The target is a Siphovirus Gp157 family protein from Staphylococcaceae.

Target sequence: MTQLSIQQAIFLISTLRQQLNRELQKFHSEYRTPIAVNSKTIVTAEKSQKVIDSLAKIDQLKHDIVALKTAIHLKNSATDIADGTTASDMLEQLKLERKIIEDLQNYTEFGYGQERIKTVAGVGVVEEGIIEEDRVNRYIEELEAAANVKSMTVDQFNSTTMIDVALKTQ

Starting minibinder: SPTREELMQFADRLRGKVYAIFFYNDVELTDEQMQALQRILAKIRDAAKNGVAKEKLTERLLAYLKPFLRKSGLERYYKQFASTLRR

Backbone model:
Amino acid sequence: MTQLSIQQAIFLISTLRQQLNRELQKFHSEYRTPIAVNSKTIVTAEKSQKVIDSLAKIDQLKHDIVALKTAIHLKNSATDIADGTTASDMLEQLKLERKIIEDLQNYTEFGYGQERIKTVAGVGVVEEGIIEEDRVNRYIEELEAAANVKSMTVDQFNSTTMIDVALKTQ
Amino acid sequence: SPTREELMQFADRLRGKVYAIFFYNDVELTDEQMQALQRILAKIRDAAKNGVAKEKLTERLLAYLKPFLRKSGLERYYKQFASTLRR
Repeated sequence: MTQLSIQQAIFLISTLRQQLNRELQKFHSEYRTPIAVNSKTIVTAEKSQKVIDSLAKIDQLKHDIVALKTAIHLKNSATDIADGTTASDMLEQLKLERKIIEDLQNYTEFGYGQERIKTVAGVGVVEEGIIEEDRVNRYIEELEAAANVKSMTVDQFNSTTMIDVALKTQ
Repeated sequence: SPTREELMQFADRLRGKVYAIFFYNDVELTDEQMQALQRILAKIRDAAKNGVAKEKLTERLLAYLKPFLRKSGLERYYKQFASTLRR
């Protein structure tokens, strides 16, 4: 068993994915090897075994990436990061809150008392913000402040929370 | 003033935050995108090695990330990068 912080595990996953990509490229270059030159066979059992060993390495890298991701998600789901809130729950709240903030900022193009005239099905329609822009801005600001606190809490959690993972490549 | 070693550790923490943002948004970069990201992160680590202040490191990283995210179809995440890396 290897002990890592969640932050270290996330970084290791990225490293292992790069190694996996390199190993897959290595397999590609070695699998289609010249077996004969001028009607003489040049391939050896050693070359074949090297390609087989590459597949074993690919399997080990795959195992470790899956094991790390699974351990992170299990830890996030089982651990309270705040009273009654798991790390997984806070991460979902953050994702949704960021989406809401973005959409509200984009959708409040016209404030209270700012008219827009449109044609809908051949009829002129007047549109405007039906509540004050300051009310929407205060809601957005409060949501942003809460999301920023959650983001800082998650950053600290990732840096200080340890997981135990059985790794084949480390 | 922070030492060069402290600045490089700060750059490494910025890198960790960048990877975490992609990880938790379920974003898997292509090999080309990963190589481009690694070049950006290497530039920031080199700047830290040369004594560039923490605030300048953060703003340079954001300046490099913005066109990278736009080219990658990931510009929607820029605000998350900005708010996370600037604190």

Nothing here was measured: all structures and effects on binding are computed predictions.

The first step, Q80H, weakens predicted binding relative to the starting design. Glutamine 80, in the binder's fourth helix, rests against target R98. Histidine keeps that contact and adds a hydrogen bond to the arginine, so the contacts do not explain the loss. The starting design remains the current lead.

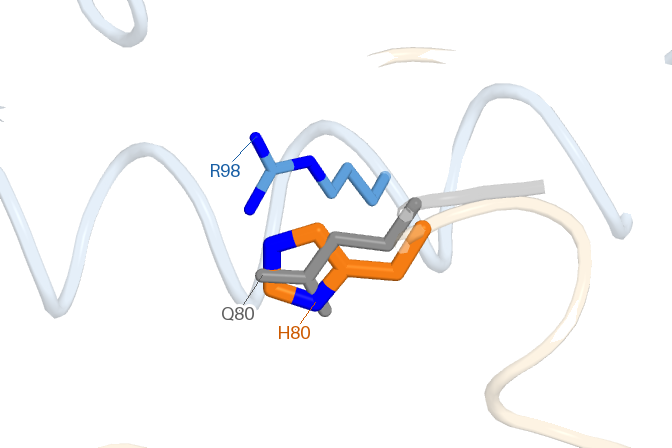
Q80H beside target R98, with the old side chain in gray, the new one in orange and target residues in blue. Throughout, dashed lines are the polar contacts of just the one model drawn; the text goes by what most predictions agree on, which may be fewer bonds.

The T84S variant brings neither gain nor loss in modelled binding and is set aside. Threonine 84, also in helix 4, only grazes target R98, S151 and D155. The smaller serine still brushes S151 and D155, while binder S83 gains a hydrogen bond to target N148, to no evident benefit.

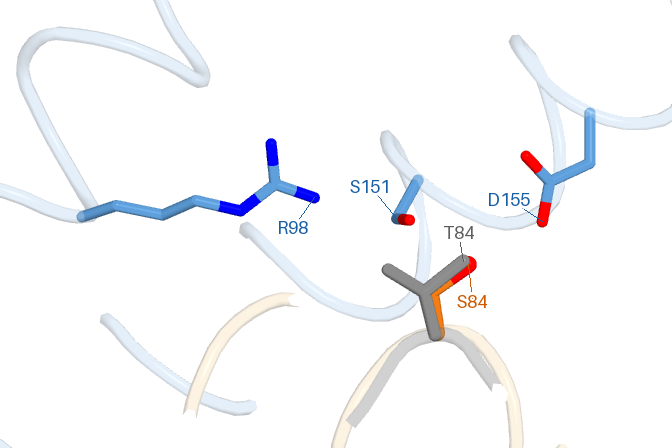
T84S with target R98, S151 and D155.

Under Y19V/Y24L, predicted affinity falls sharply. Both tyrosines belong to helix 1: Y19 lies against target F11 and S14, while Y24 meets target I10 and L91 and hydrogen-bonds to N76 and N158. The replacements have neither ring nor hydroxyl, and the binder can no longer be placed reliably. This step cannot divide the loss between the edits.

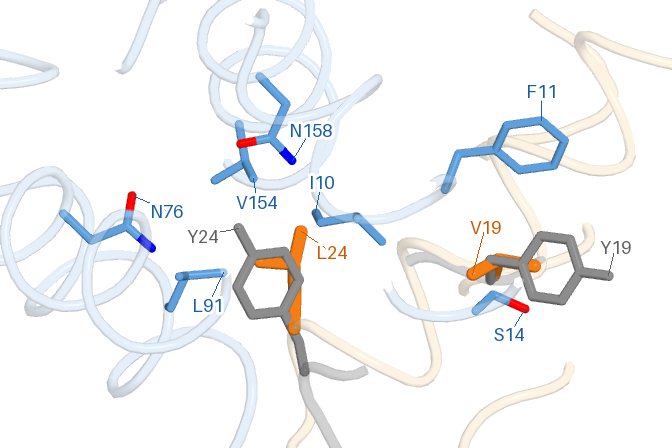
Y19V/Y24L with target I10, F11, S14, N76, L91, V154 and N158.

Expected affinity after Y24S/Q38S stands far below that of the current lead, and the binding geometry is again uncertain. Serine offers a hydroxyl at position 24, but probably lacks the reach and nonpolar surface to stand in for tyrosine. The other edit shortens a helix 2 glutamine that hydrogen-bonds to target Q18, so both may contribute.

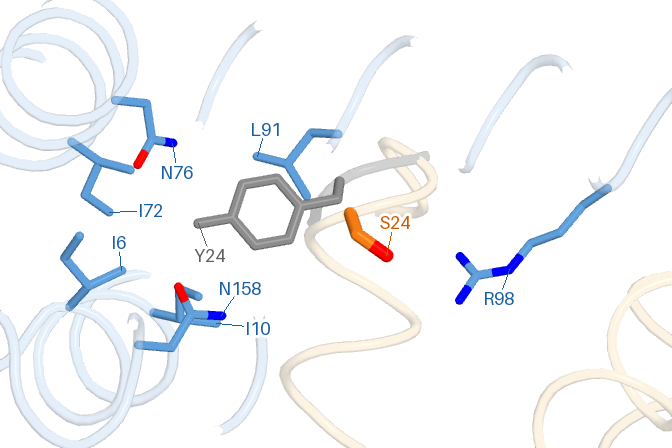
Y24S with target I6, I10, I72, N76, L91, R98 and N158.

Built into the current lead alone, Y24V greatly loosens predicted binding. No dependable arrangement of the complex emerges, so replacing this tyrosine is enough to cause such a loss. Its site appears to need a ring against the aliphatic target residues I10 and L91, tipped with a hydroxyl that reaches the asparagines. Valine supplies only a short hydrophobic branch, and Y24 stays.

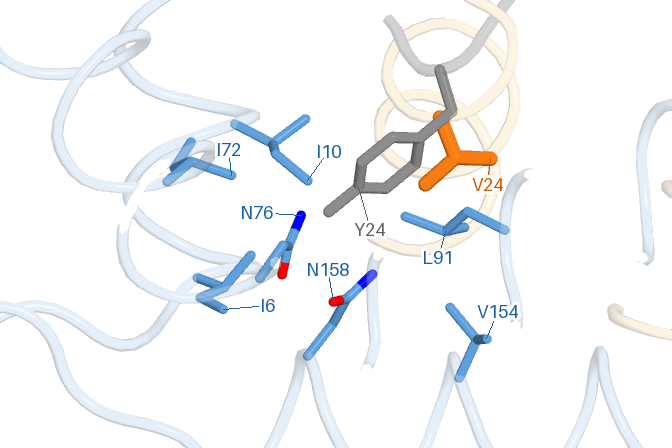
Y24V with target I6, I10, I72, N76, L91, V154 and N158.

With R15K, computed binding improves relative to the current lead, and the edit is carried forward. Arginine and lysine at this helix 1 position both lean on target F11. Lysine's flexible methylene chain may fit the aromatic ring more comfortably, although the unchanged contact offers no clear explanation.

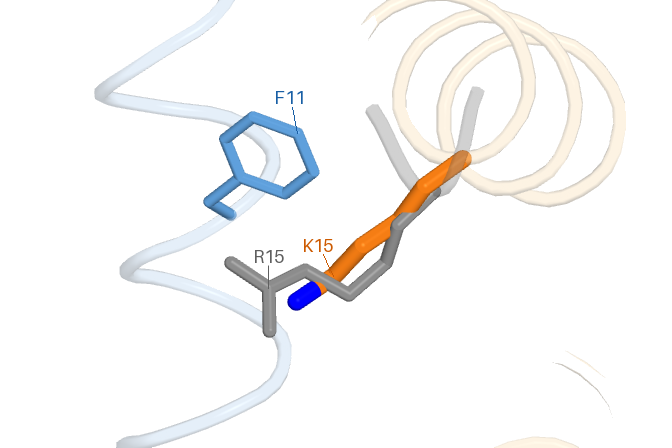
R15K beside target F11.

The K15T/E28Y variant is predicted to bind worse and is dropped. The short threonine loses steady contact with target F11. In the loop after helix 1, tyrosine 28 still lies against target R17 but cannot make glutamate's salt bridges to R17 and K69. Binder D31 also loses its hydrogen bond to target N21, leaving several possible causes.

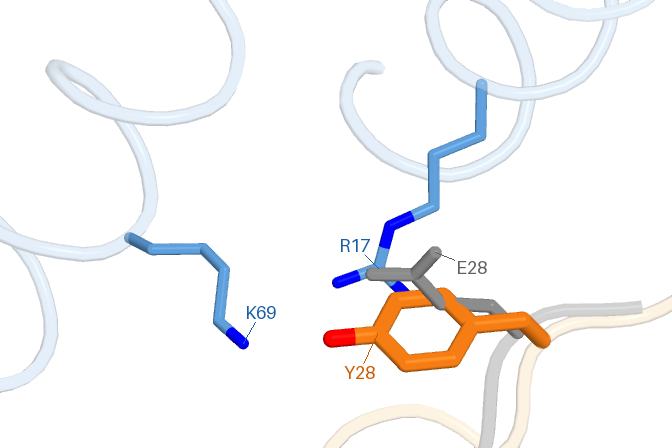
E28Y with target R17 and K69.

Under E28M, the modelled affinity of the binder moves downward. Methionine, like tyrosine, preserves the contact with target R17 while giving up the salt bridges to R17 and K69. Because this edit comes alone, it suggests that negative charge is what suits position 28 to this basic patch. The glutamate is retained.

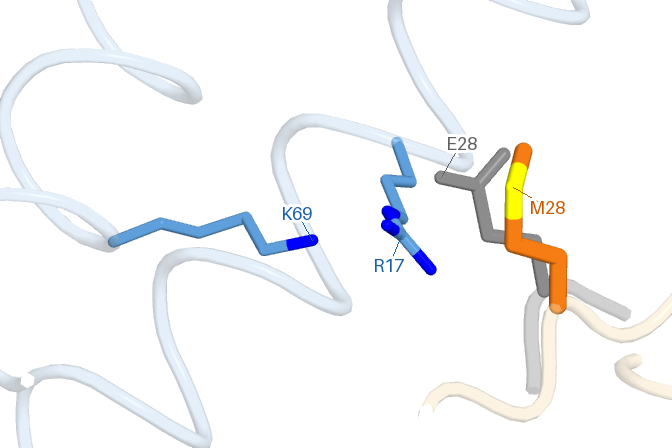
E28M with target R17 and K69.

Predicted affinity after Q38S stands below that of the current lead. Glutamine reaches from helix 2 to hydrogen-bond with target Q18, whereas serine, polar but apparently too short, makes no lasting contact. The loss is milder than with Y24S/Q38S, consistent with the tyrosine edit doing much of the damage in that earlier pair.

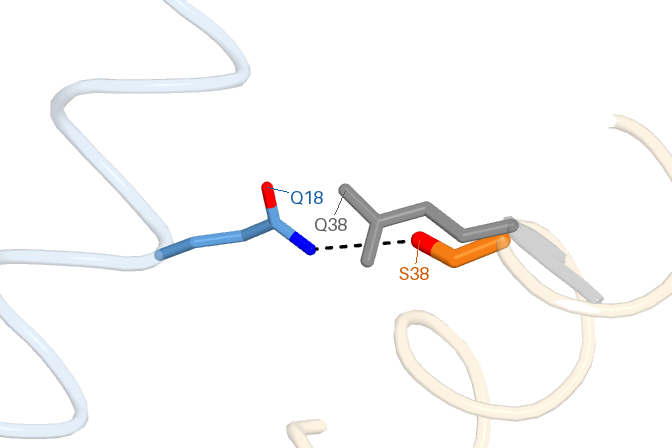
Q38S beside target Q18.

Introduced into the current lead, M34Y loosens modelled binding. Methionine 34, in helix 2, rests on target Q18. Tyrosine touches both Q18 and target S14, but binder Q38, a helical turn away, loses its hydrogen bond to Q18. The rigid ring may crowd this part of the interface despite its broader contact.

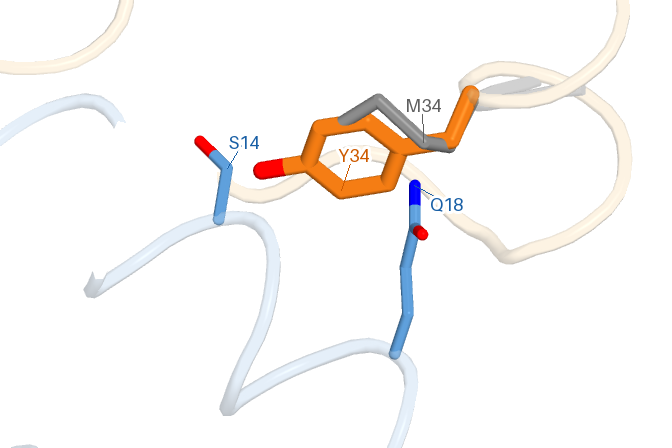
M34Y with target S14 and Q18.

For K15Y/Q38L, the prediction is much weaker binding than the current lead's. Tyrosine 15 still meets target F11, and leucine 38 touches target Q18 without the former hydrogen bond. Elsewhere, binder K17 loses its packing and salt bridge with target D155, and binder F23 parts from target I13. A new contact from binder A20 to target I10 and a salt bridge from binder D26 to target K95 evidently do not compensate. These scattered changes suggest that helix 1 shifts, though neither edit can be singled out.

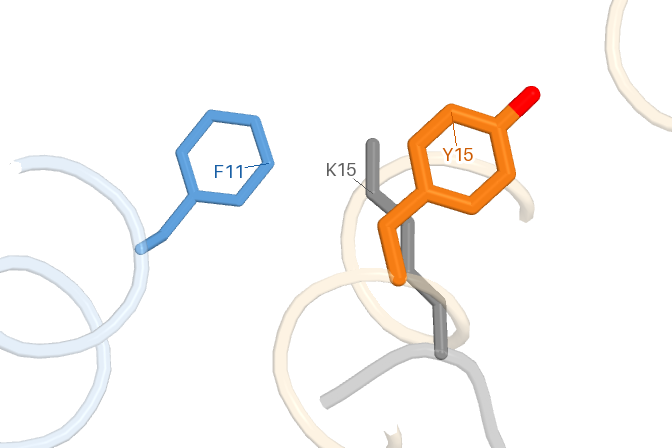
K15Y beside target F11.

The F23Y variant is predicted to bind better and becomes the current lead. Phenylalanine 23, in helix 1, sits among target I10, I13, K69, I72 and H73, and tyrosine keeps all of these except H73. An aromatic ring suits the isoleucines, and the hydroxyl may suit the site's more polar edge. No new hydrogen bond appears, however, so the cause of the gain is uncertain.

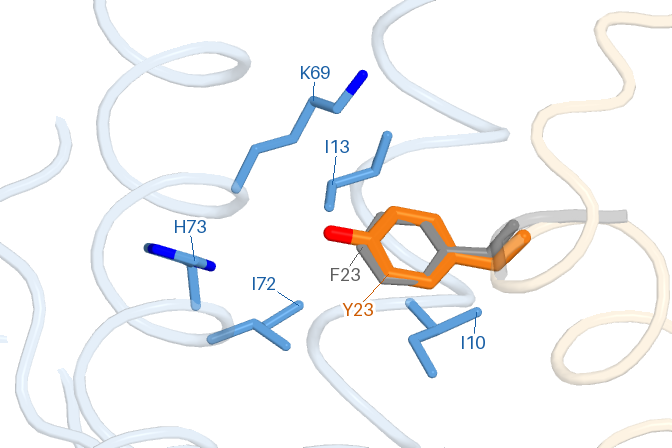
F23Y with target I10, I13, K69, I72 and H73.

Under M34L, expected affinity hardly moves, and methionine is kept. Leucine, a nonpolar residue of similar size, takes over the contact with target Q18. Binder Q38 loses its hydrogen bond to Q18 here too, at no apparent cost, so that bond alone is unlikely to explain the results of M34Y or Q38S.

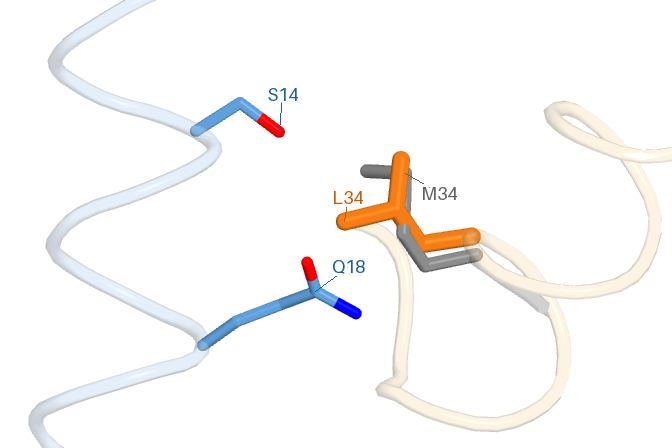
M34L with target S14 and Q18.

Computed affinity after D31E/F81H stands above that of the current lead, and both edits are adopted. In helix 2, aspartate 31 hydrogen-bonds to target N21; the longer glutamate instead lies along target R22 and forms a salt bridge with it. In helix 4, phenylalanine 81 has no persistent partner on the target, whereas histidine settles against R98.

New hydrogen bonds also join binder Q80 to target E102 and binder S83 to target N148, and a backbone hydrogen bond links binder Y24 with target K95. The bond from binder K79 to target Q105 disappears. Either edit, or both, could account for the gain.

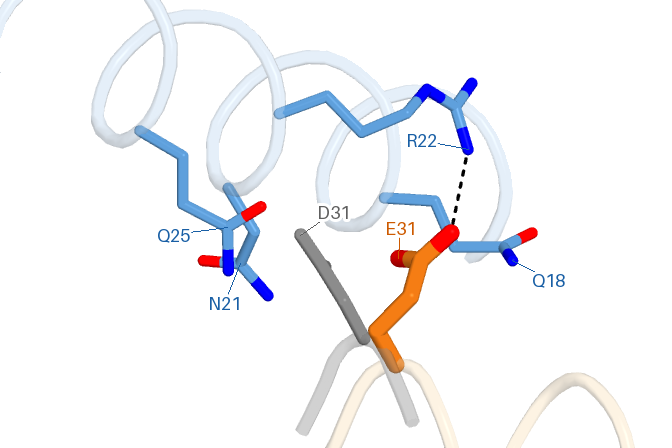
D31E with target Q18, N21, R22 and Q25.

Engineered into the current lead, Y23W/Q80E severely loosens predicted binding, leaving no trustworthy placement of the binder. Tryptophan may be too bulky for the space tyrosine fills among target I10, I13, K69 and I72. Glutamate 80 could pair with target R98, but it also puts a negative charge where glutamine hydrogen-bonds to the acidic target E102. Crowding and repulsion are both plausible, and neither edit is kept.

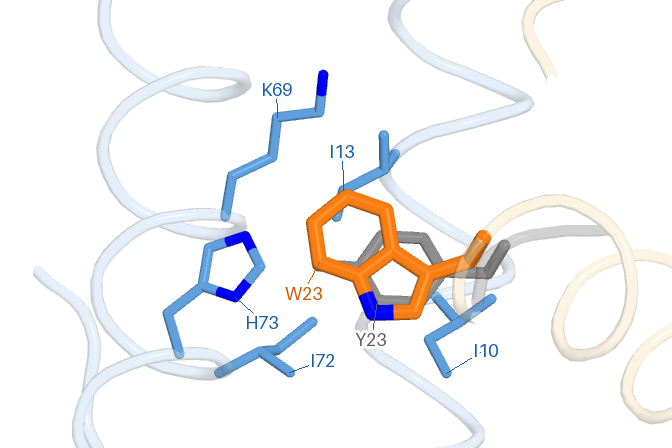
Y23W with target I10, I13, K69, I72 and H73.

With T84S, now made in a design carrying R15K/F23Y/D31E/F81H, predicted binding improves over the current lead, and the edit is kept. Here threonine 84 hydrogen-bonds to target N148 and presses on target S151. Serine retains the bond and gives up that packing, while binder H81 gains a hydrogen bond to target R98. Removing the methyl group may let helix 4 settle in a way that helps the histidine, which was absent when the same edit made no difference.

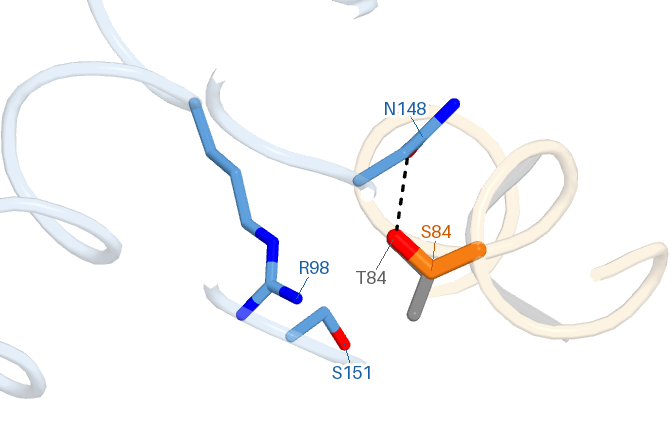
T84S with target R98, N148 and S151.

The best design overall carries R15K/F23Y/D31E/F81H/T84S and is predicted to bind far better than the start, with a confidently modelled interface.

Its sequence: SPTREELMQFADRLKGKVYAIFYYNDVELTEEQMQALQRILAKIRDAAKNGVAKEKLTERLLAYLKPFLRKSGLERYYKQHASSLRR

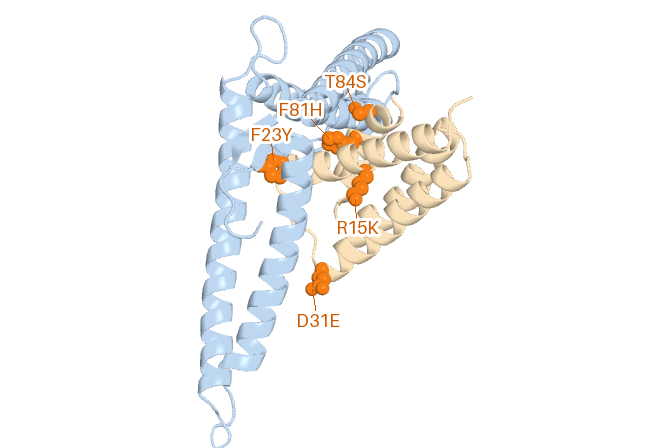
The whole final complex, with the target in pale blue, the binder in pale orange and the side chains that differ from the start as orange spheres.

Against this target, the predictions favor a binder whose first helix presents an aromatic face. Position 24 calls for tyrosine, which combines packing against target I10 and L91 with hydrogen bonds to N76 and N158. Position 23 does better with tyrosine than phenylalanine among target I10, I13, K69 and I72. Binder Y19 covers target F11 and S14, although its contribution is never isolated, and lysine is preferred to arginine at position 15, also against F11.

Around that face, the predictions favor glutamates at binder positions 28 and 31, opposite target R17 and R22. Near target Q18, methionine or leucine serves at 34, and glutamine does better than serine at 38, even though its hydrogen bond does not persist in the final design. Helix 4 is best modelled with polar side chains: Q80 toward target R98 and E102, H81 toward R98, and S83 and S84 toward N148. The support for E31 and H81 is joint, and the advantage of S84 appears only alongside the other adopted edits.

The predictions argue against small or aliphatic residues at 24, removing the charge at 28, tyrosine at 34 and histidine at 80, and strongly against the pairs K15Y/Q38L and Y23W/Q80E. They favor mostly conservative edits that preserve the aromatic face and adjust the reach of the polar side chains around it.